# Nanobody variants against ribosomal-protein-serine acetyltransferase

The target is ribosomal-protein-serine acetyltransferase: MTETIKVSESLELHAVAENHVKPLYQLICKNKTWLQQSLNWPQFVQSEEDTRKTVQGNVMLHQRGYAKMFMIFKEDELIGVISFNRIEPLNKTAEIGYWLDESHQGQGIISQALQALIHHYAQSGELRRFVIKCRVDNPQSNQVALRNGFILEGCLKQAEFLNDAYDDVNLYARIIDSQ

The starting nanobody, numbered sequentially along its chain: QVQLQESGGGLVAAGGSLRLSCAASGNTFGIFLMGWYRQAPGKERELVASIFADGGAYYADSVKGRFTISRDNAKNTVYLAMASLKPEDTAVYYCAAAVRAGQYFNPENPHSYQYWGQGTQVTVSS

Here is the predicted structure of the unmutated complex.
Amino acid sequence: MTETIKVSESLELHAVAENHVKPLYQLICKNKTWLQQSLNWPQFVQSEEDTRKTVQGNVMLHQRGYAKMFMIFKEDELIGVISFNRIEPLNKTAEIGYWLDESHQGQGIISQALQALIHHYAQSGELRRFVIKCRVDNPQSNQVALRNGFILEGCLKQAEFLNDAYDDVNLYARIIDSQ
Amino acid sequence: QVQLQESGGGLVAAGGSLRLSCAASGNTFGIFLMGWYRQAPGKERELVASIFADGGAYYADSVKGRFTISRDNAKNTVYLAMASLKPEDTAVYYCAAAVRAGQYFNPENPHSYQYWGQGTQVTVSS
């Protein structure tokens, strides 16, 4: 059973499923070089089998509520991922991650997906505190948090190792109470 | 931060048994998966077995039927019961824990785990 979250007339979020393996692998390969500039995992994607294991693992995590993974679809095209990488159920808190196909940047897609995701889980009362962590030196990611009503709560010094360096990470949060 | 402490390694004759333990301490809230990896000399670190917080277990093909992973949630401890040991099981065994899935979680990829123990040597003599 595939859970979907409507974002707009042309955008939907689809819960991770087995049929996403091939299009997700192809999208990662298309974007590998520029994703590696801000993410450490693309270098470990060597075959479609690696993506299959990731999809199957995330299906299990999604079903158990340890994490959530959604594919971002523009009409019928898979163009990115938005996820809860960590969920703390007792604190009703989730840490959000995302990435988007390079050719779809600059169209407000992540902001729309982010708003739809956080409101979906806030309306149900399942979550109320949403966290985004991003490197201090990544202005696009910081602006996504700020534009979407997240508040800077602090800076975690040298909290992320990427490309042979330790970088400072900004911690943003948004609190939404249920209706 | 999570600290992982392995114990139970040692020297054992082929056909023998060992039981490894891994105790997690510190900020253990949110550990959803713990597991065992091993690394033989000159080889890459490989998954042996892993277990979700709800008890679901996964095993590498090379150890199915001989190894059993289990957990005691009250003690934050994971166990690896190894039976019918073979010389090719000789390796340093590492405990690992995952608290964050990331956008590319894969239980067979060591980079999916955020915390690692120091390792314990298992040597199986012929």

All structures and binding outcomes here are computed, not measured.

## Trial 1: G56Y/R100Q/G102S/H111F

Predicted binding is about the same, so the starting design remains the current lead. In CDR3, Gln100 gives up the salt bridge that Arg100 makes with target Glu95, while Ser102 adds a backbone hydrogen bond to target Asn58. Tyr56 in CDR2 settles against target Arg64, and Phe111, like histidine, rests on target Phe44. These changes may offset one another.

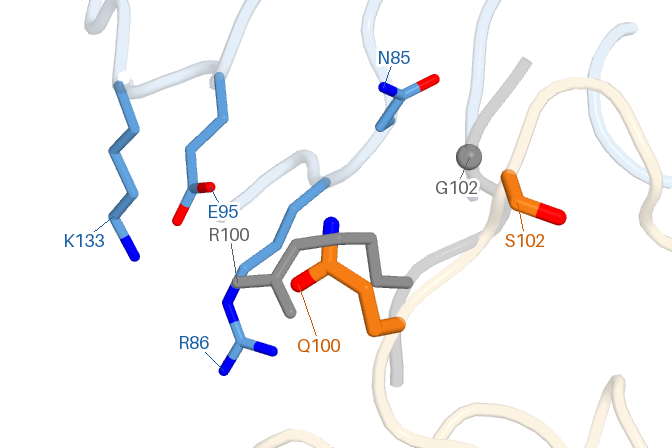
R100Q and G102S near target Asn85, Arg86 and Glu95, with old side chains gray, new ones orange and target residues blue. Dashes in these pictures mark polar contacts in a single prediction; the description keeps to bonds found in a majority of the models.

## Trial 2: D54Q/Q103V

This pair brings a large predicted loss. Neutral Gln54 in CDR2 still hydrogen-bonds to target Tyr66 but cannot keep the aspartate's salt bridge with target Arg64. Val103 packs more closely than glutamine against target Trp41, Val81 and Trp99. The lost charge pair is a plausible cause, though neither swap is tested alone.

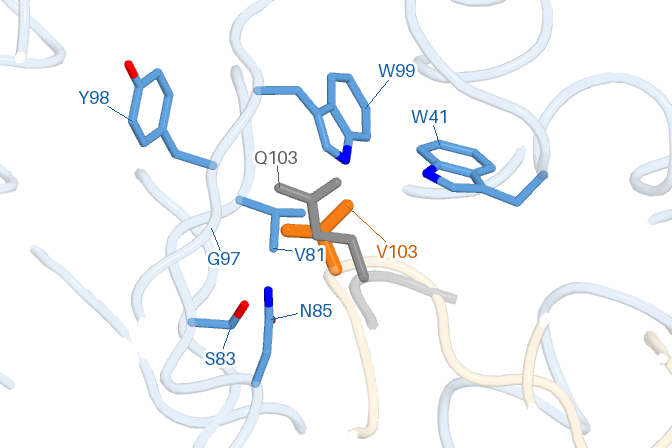
Q103V among target Trp41, Val81, Tyr98 and Trp99.

## Trial 3: P107L

Predicted binding is stronger, and this variant becomes the current lead. Pro107 in CDR3 has no steady contact with the target, whereas leucine reaches Met60 on a target helix. Burying these nonpolar side chains together probably supplies the gain.

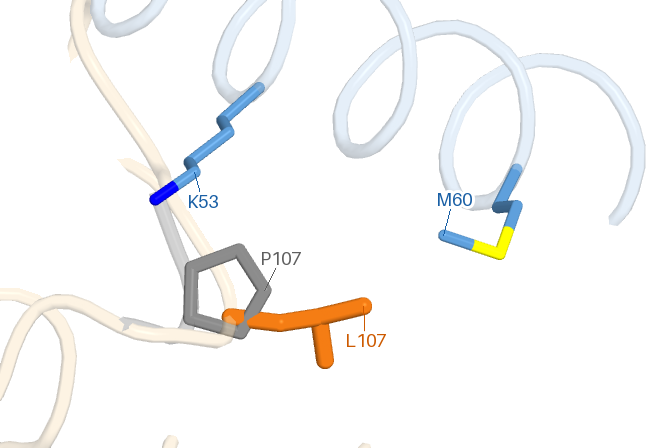
P107L beside target Lys53 and Met60.

## Trial 4: F52R/D54E/G56F/R100K

Predicted affinity is lower. Phe52 in CDR2 lies against target Met60, Leu61, Arg64 and Tyr66, but arginine retains only Met60. Glu54 keeps the salt bridge to target Arg64 without the backbone hydrogen bond to Tyr66, and Phe56 finds no steady partner. Lys100 still pairs with target Glu95 but sits near target Lys133, where like charges may repel.

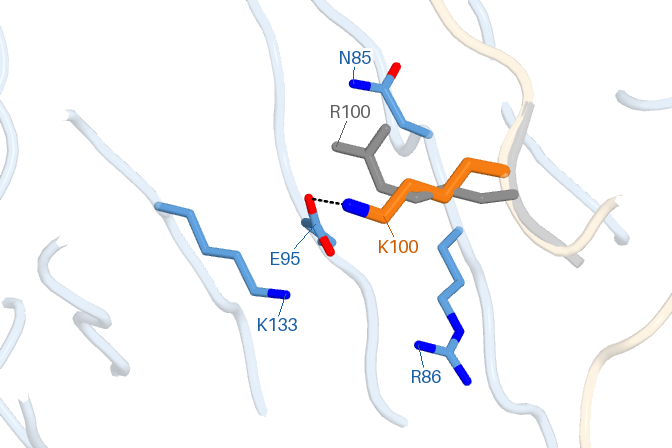
R100K with target Asn85, Arg86, Glu95 and Lys133.

## Trial 5: F32V/G102L/F105S/H111F

These swaps make predicted binding much weaker. Ser105 gains a backbone hydrogen bond to target Thr54 but lacks the ring that covers target Gly57 and Leu61, a likely cost. Leu102 now touches Leu61, Val32 in CDR1 keeps the same partners as phenylalanine, and Phe111 adds target Asn40. Binder Tyr104 also slips off target Ile28 and Val45.

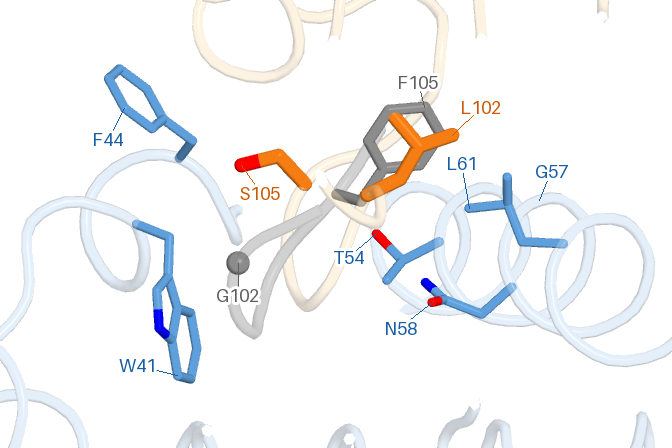
F105S and G102L near target Thr54, Gly57 and Leu61, with the old binder laid onto the new pose.

## Trial 6: N106Q/H111R

The result is a predicted gain, and both swaps enter the current lead. Asn106 only packs against target Lys53, while the longer glutamine also hydrogen-bonds to Asp50 and Thr54 on the same helix. Arg111 stays on target Phe44. The new polar network is the likelier explanation, although binder Gln103 also gains packing on target Met69 and Val81.

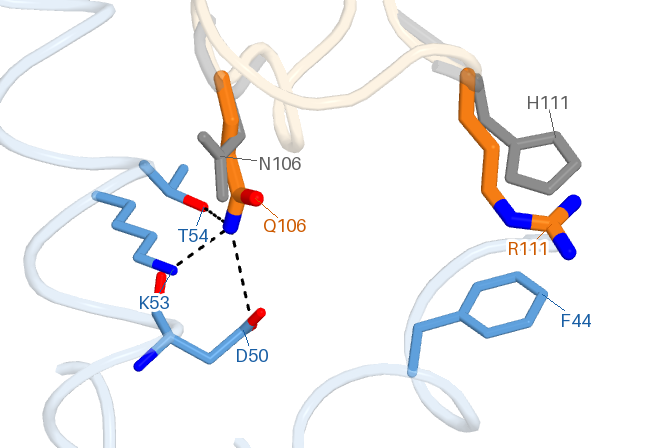
N106Q and H111R with target Phe44, Asp50, Lys53 and Thr54.

## Trial 7: F52Y/G56S/Y104E/F105N

Predicted affinity is far lower. Tyr104 packs against target Trp41, Phe44, Val45 and Asp50 and hydrogen-bonds to Asp50 and the Phe44 backbone, whereas glutamate keeps only Trp41. Asn105 merely grazes the helix that phenylalanine covers, Tyr52 loses target Arg64 and Tyr66, and Ser56 adds little. Polar side chains probably suit the largely nonpolar surfaces beneath binder positions 104 and 105 poorly.

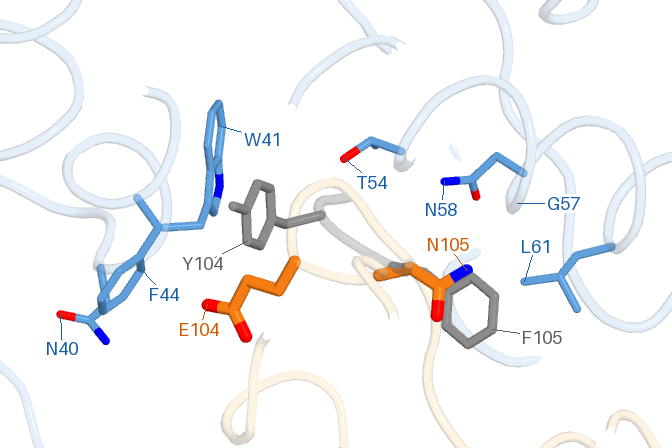
Y104E and F105N near target Trp41, Phe44, Gly57 and Leu61.

## Trial 8: F52H/G56D/R100G/G102V

A large predicted loss follows. His52 holds only target Met60, and neighboring binder Asp54 loses its hydrogen bonds to target Tyr66. Gly100 has no side chain to pair with target Glu95, and Asp56 makes no steady contact. Val102 adds packing on target Asn58 and Asn85, apparently too little to compensate.

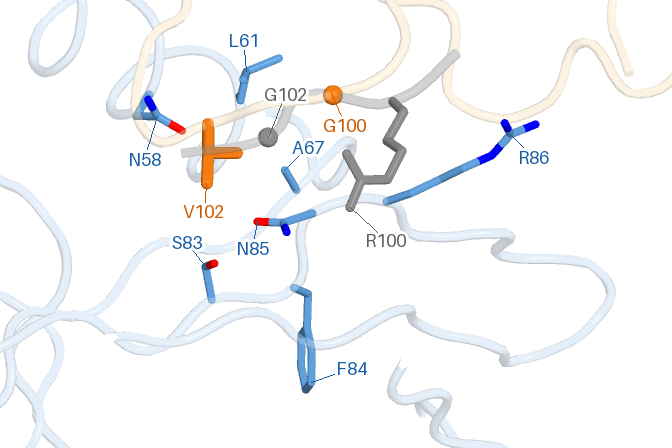
G102V and R100G near target Asn58, Asn85 and Arg86.

## Trial 9: L107A

With alanine here, predicted binding is weaker. Its methyl group falls short of target Met60, and binder Asp54 also loses a hydrogen bond to target Tyr66. Together with P107L, this single swap suggests that position 107 needs enough nonpolar reach to meet the methionine.

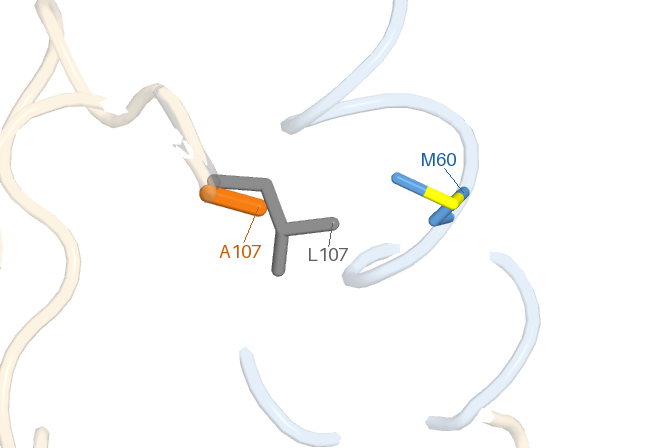
L107A beside target Met60.

## Trial 10: F52K/G102R/Q103R/R111Y

Predicted binding is far weaker, and the variant cannot be placed reliably on the target, so its contacts are unknown. The swaps remove the Phe52 ring and the Gln103 amide, which hydrogen-bonds to target Ser83 and the Gly97 backbone. Adjacent arginines may also be too bulky or too charged for this region.

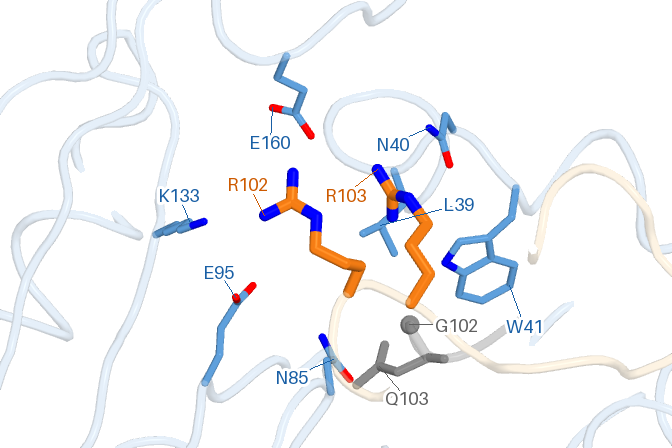
Q103R and G102R near target Trp41, Asn85 and Glu95, with the variant laid onto the earlier design's pose.

## Trial 11: F29N/G102E/L107Y/R111S

This combination has much lower predicted affinity. Asn29 in CDR1 loses the packing of phenylalanine on target Glu88 and Leu90. Tyr107, though larger than leucine, only brushes target Met60, and Ser111 leaves target Phe44. Glu102, like glycine, makes little contact. The loss is probably shared among several sites.

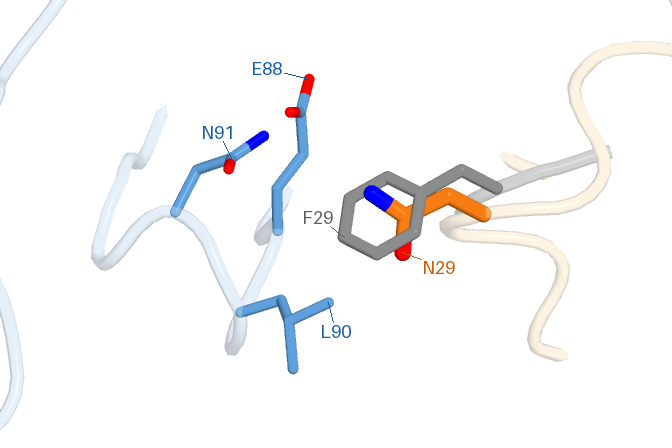
F29N with target Glu88, Leu90 and Asn91.

## Trial 12: A101V/Y104F/F105Y/Q106R

The predicted loss is large. Phe104 lacks the hydroxyl of tyrosine and shifts toward target Ile28 and Trp99, losing the hydrogen bonds to Asp50 and Phe44. Arg106 trades the glutamine's network for a salt bridge with target Asp50. Val101 keeps its backbone bond to target Asn85, and Tyr105 keeps its packing, so the lost hydrogen bonds are the likelier cause.

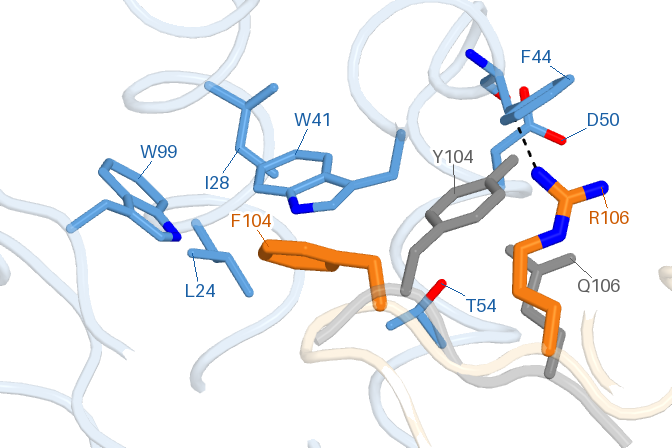
Y104F and Q106R near target Trp41, Phe44, Asp50 and Thr54.

## Trial 13: A98V/G102D/E108D/Q114N

Predicted affinity is higher, and all four CDR3 swaps join the current lead. Asp108 forms a salt bridge with target Lys53, which Glu108 makes in the starting design but has since lost. Binder Tyr104 gains a backbone hydrogen bond to target Thr54. Asp102 makes only glancing contacts, and positions 98 and 114 have no steady ones before or after. The salt bridge may help, but no swap is isolated.

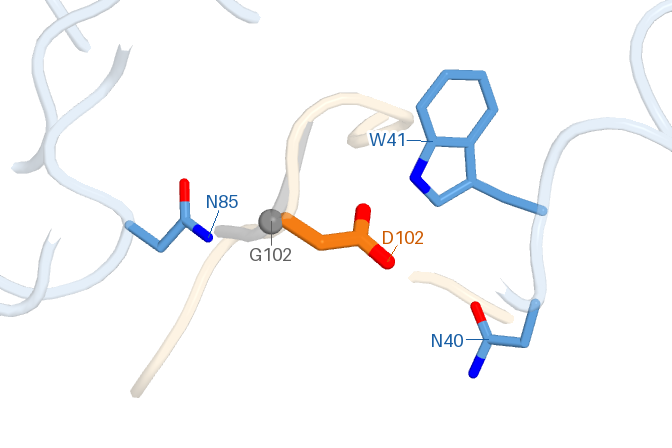
G102D near target Asn40, Trp41 and Asn85.

## Trial 14: F52I/D54M

Here predicted binding is much weaker. Met54 loses both the salt bridge to target Arg64 and the hydrogen bonds to Tyr66. Ile52 keeps much of the ring's packing but misses target Leu61, and binder Leu107 leaves target Met60. As with D54Q, a large loss accompanies removal of the negative charge.

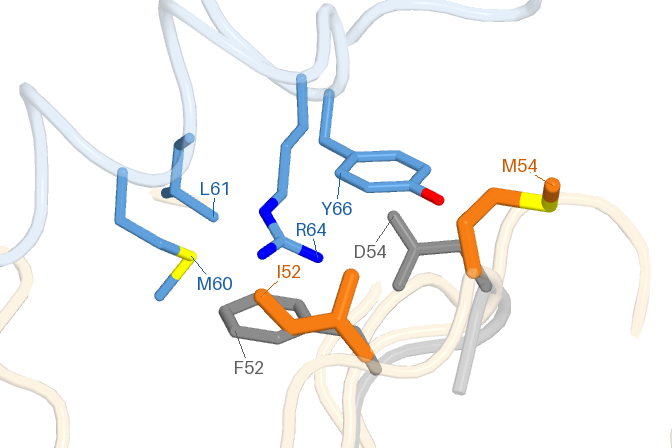
F52I and D54M with target Met60, Leu61, Arg64 and Tyr66.

## Trial 15: D102G/Q103M/Y104F/L107P

These swaps give far lower predicted affinity. Met103 packs widely, including on target Trp41 and Trp99, but gives up the hydrogen bonds to Ser83 and Gly97. Phe104 loses target Val45 and Asp50, and Pro107 hardly reaches target Met60. The new packing and a backbone bond from Gly102 to target Asn58 seem unable to replace these contacts.

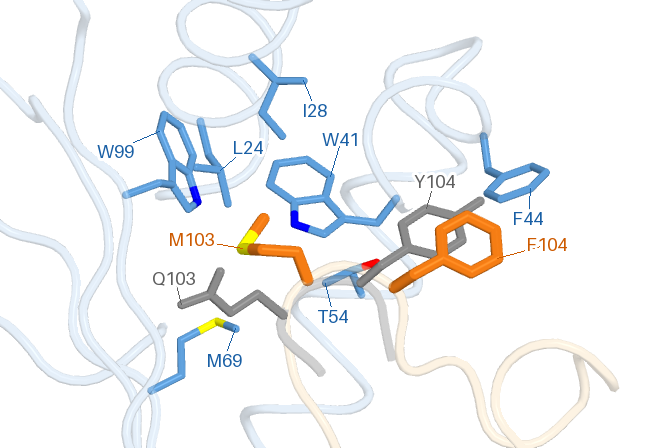
Q103M and Y104F among target Trp41, Phe44, Met69 and Trp99.

## Final design

The best design, from trial 13, carries A98V/G102D/N106Q/P107L/E108D/H111R/Q114N. Its predicted binding is far stronger than that of the start, and its interface is modelled with confidence.

Final sequence: QVQLQESGGGLVAAGGSLRLSCAASGNTFGIFLMGWYRQAPGKERELVASIFADGGAYYADSVKGRFTISRDNAKNTVYLAMASLKPEDTAVYYCAAVVRADQYFQLDNPRSYNYWGQGTQVTVSS

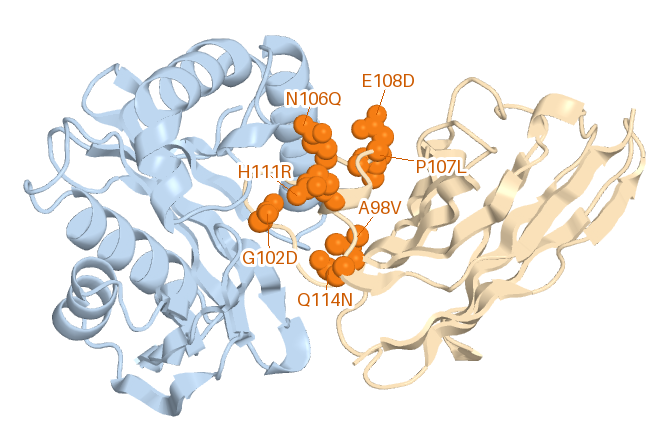
The final complex, with the target pale blue, the binder pale orange and side chains that differ from the start as orange spheres.

## What the target wants

The predictions favor nonpolar cover for the target helix bearing Gly57, Met60 and Leu61, supplied by binder Phe52, Phe105 and Leu107. Binder Phe29 and Phe32 add packing on target Leu90 and Tyr66. Tyrosine suits binder position 104, where it both packs on target Trp41 and Phe44 and hydrogen-bonds to Asp50.

Glutamines suit binder position 103, facing target Ser83 and Gly97, and position 106, facing target Asp50 and Thr54. Complementary charges complete the interface: binder Asp54 with target Arg64, binder Arg100 with target Glu95, and binder Asp108 with target Lys53.

The predictions disfavor replacing Phe52, neutralizing Asp54, removing the Tyr104 hydroxyl, putting small polar residues at 105, or shortening Leu107. Extra packing at 103 does not rescue the variants that carry it. Only position 107 is tested alone, so the other preferences are inferred from combined swaps.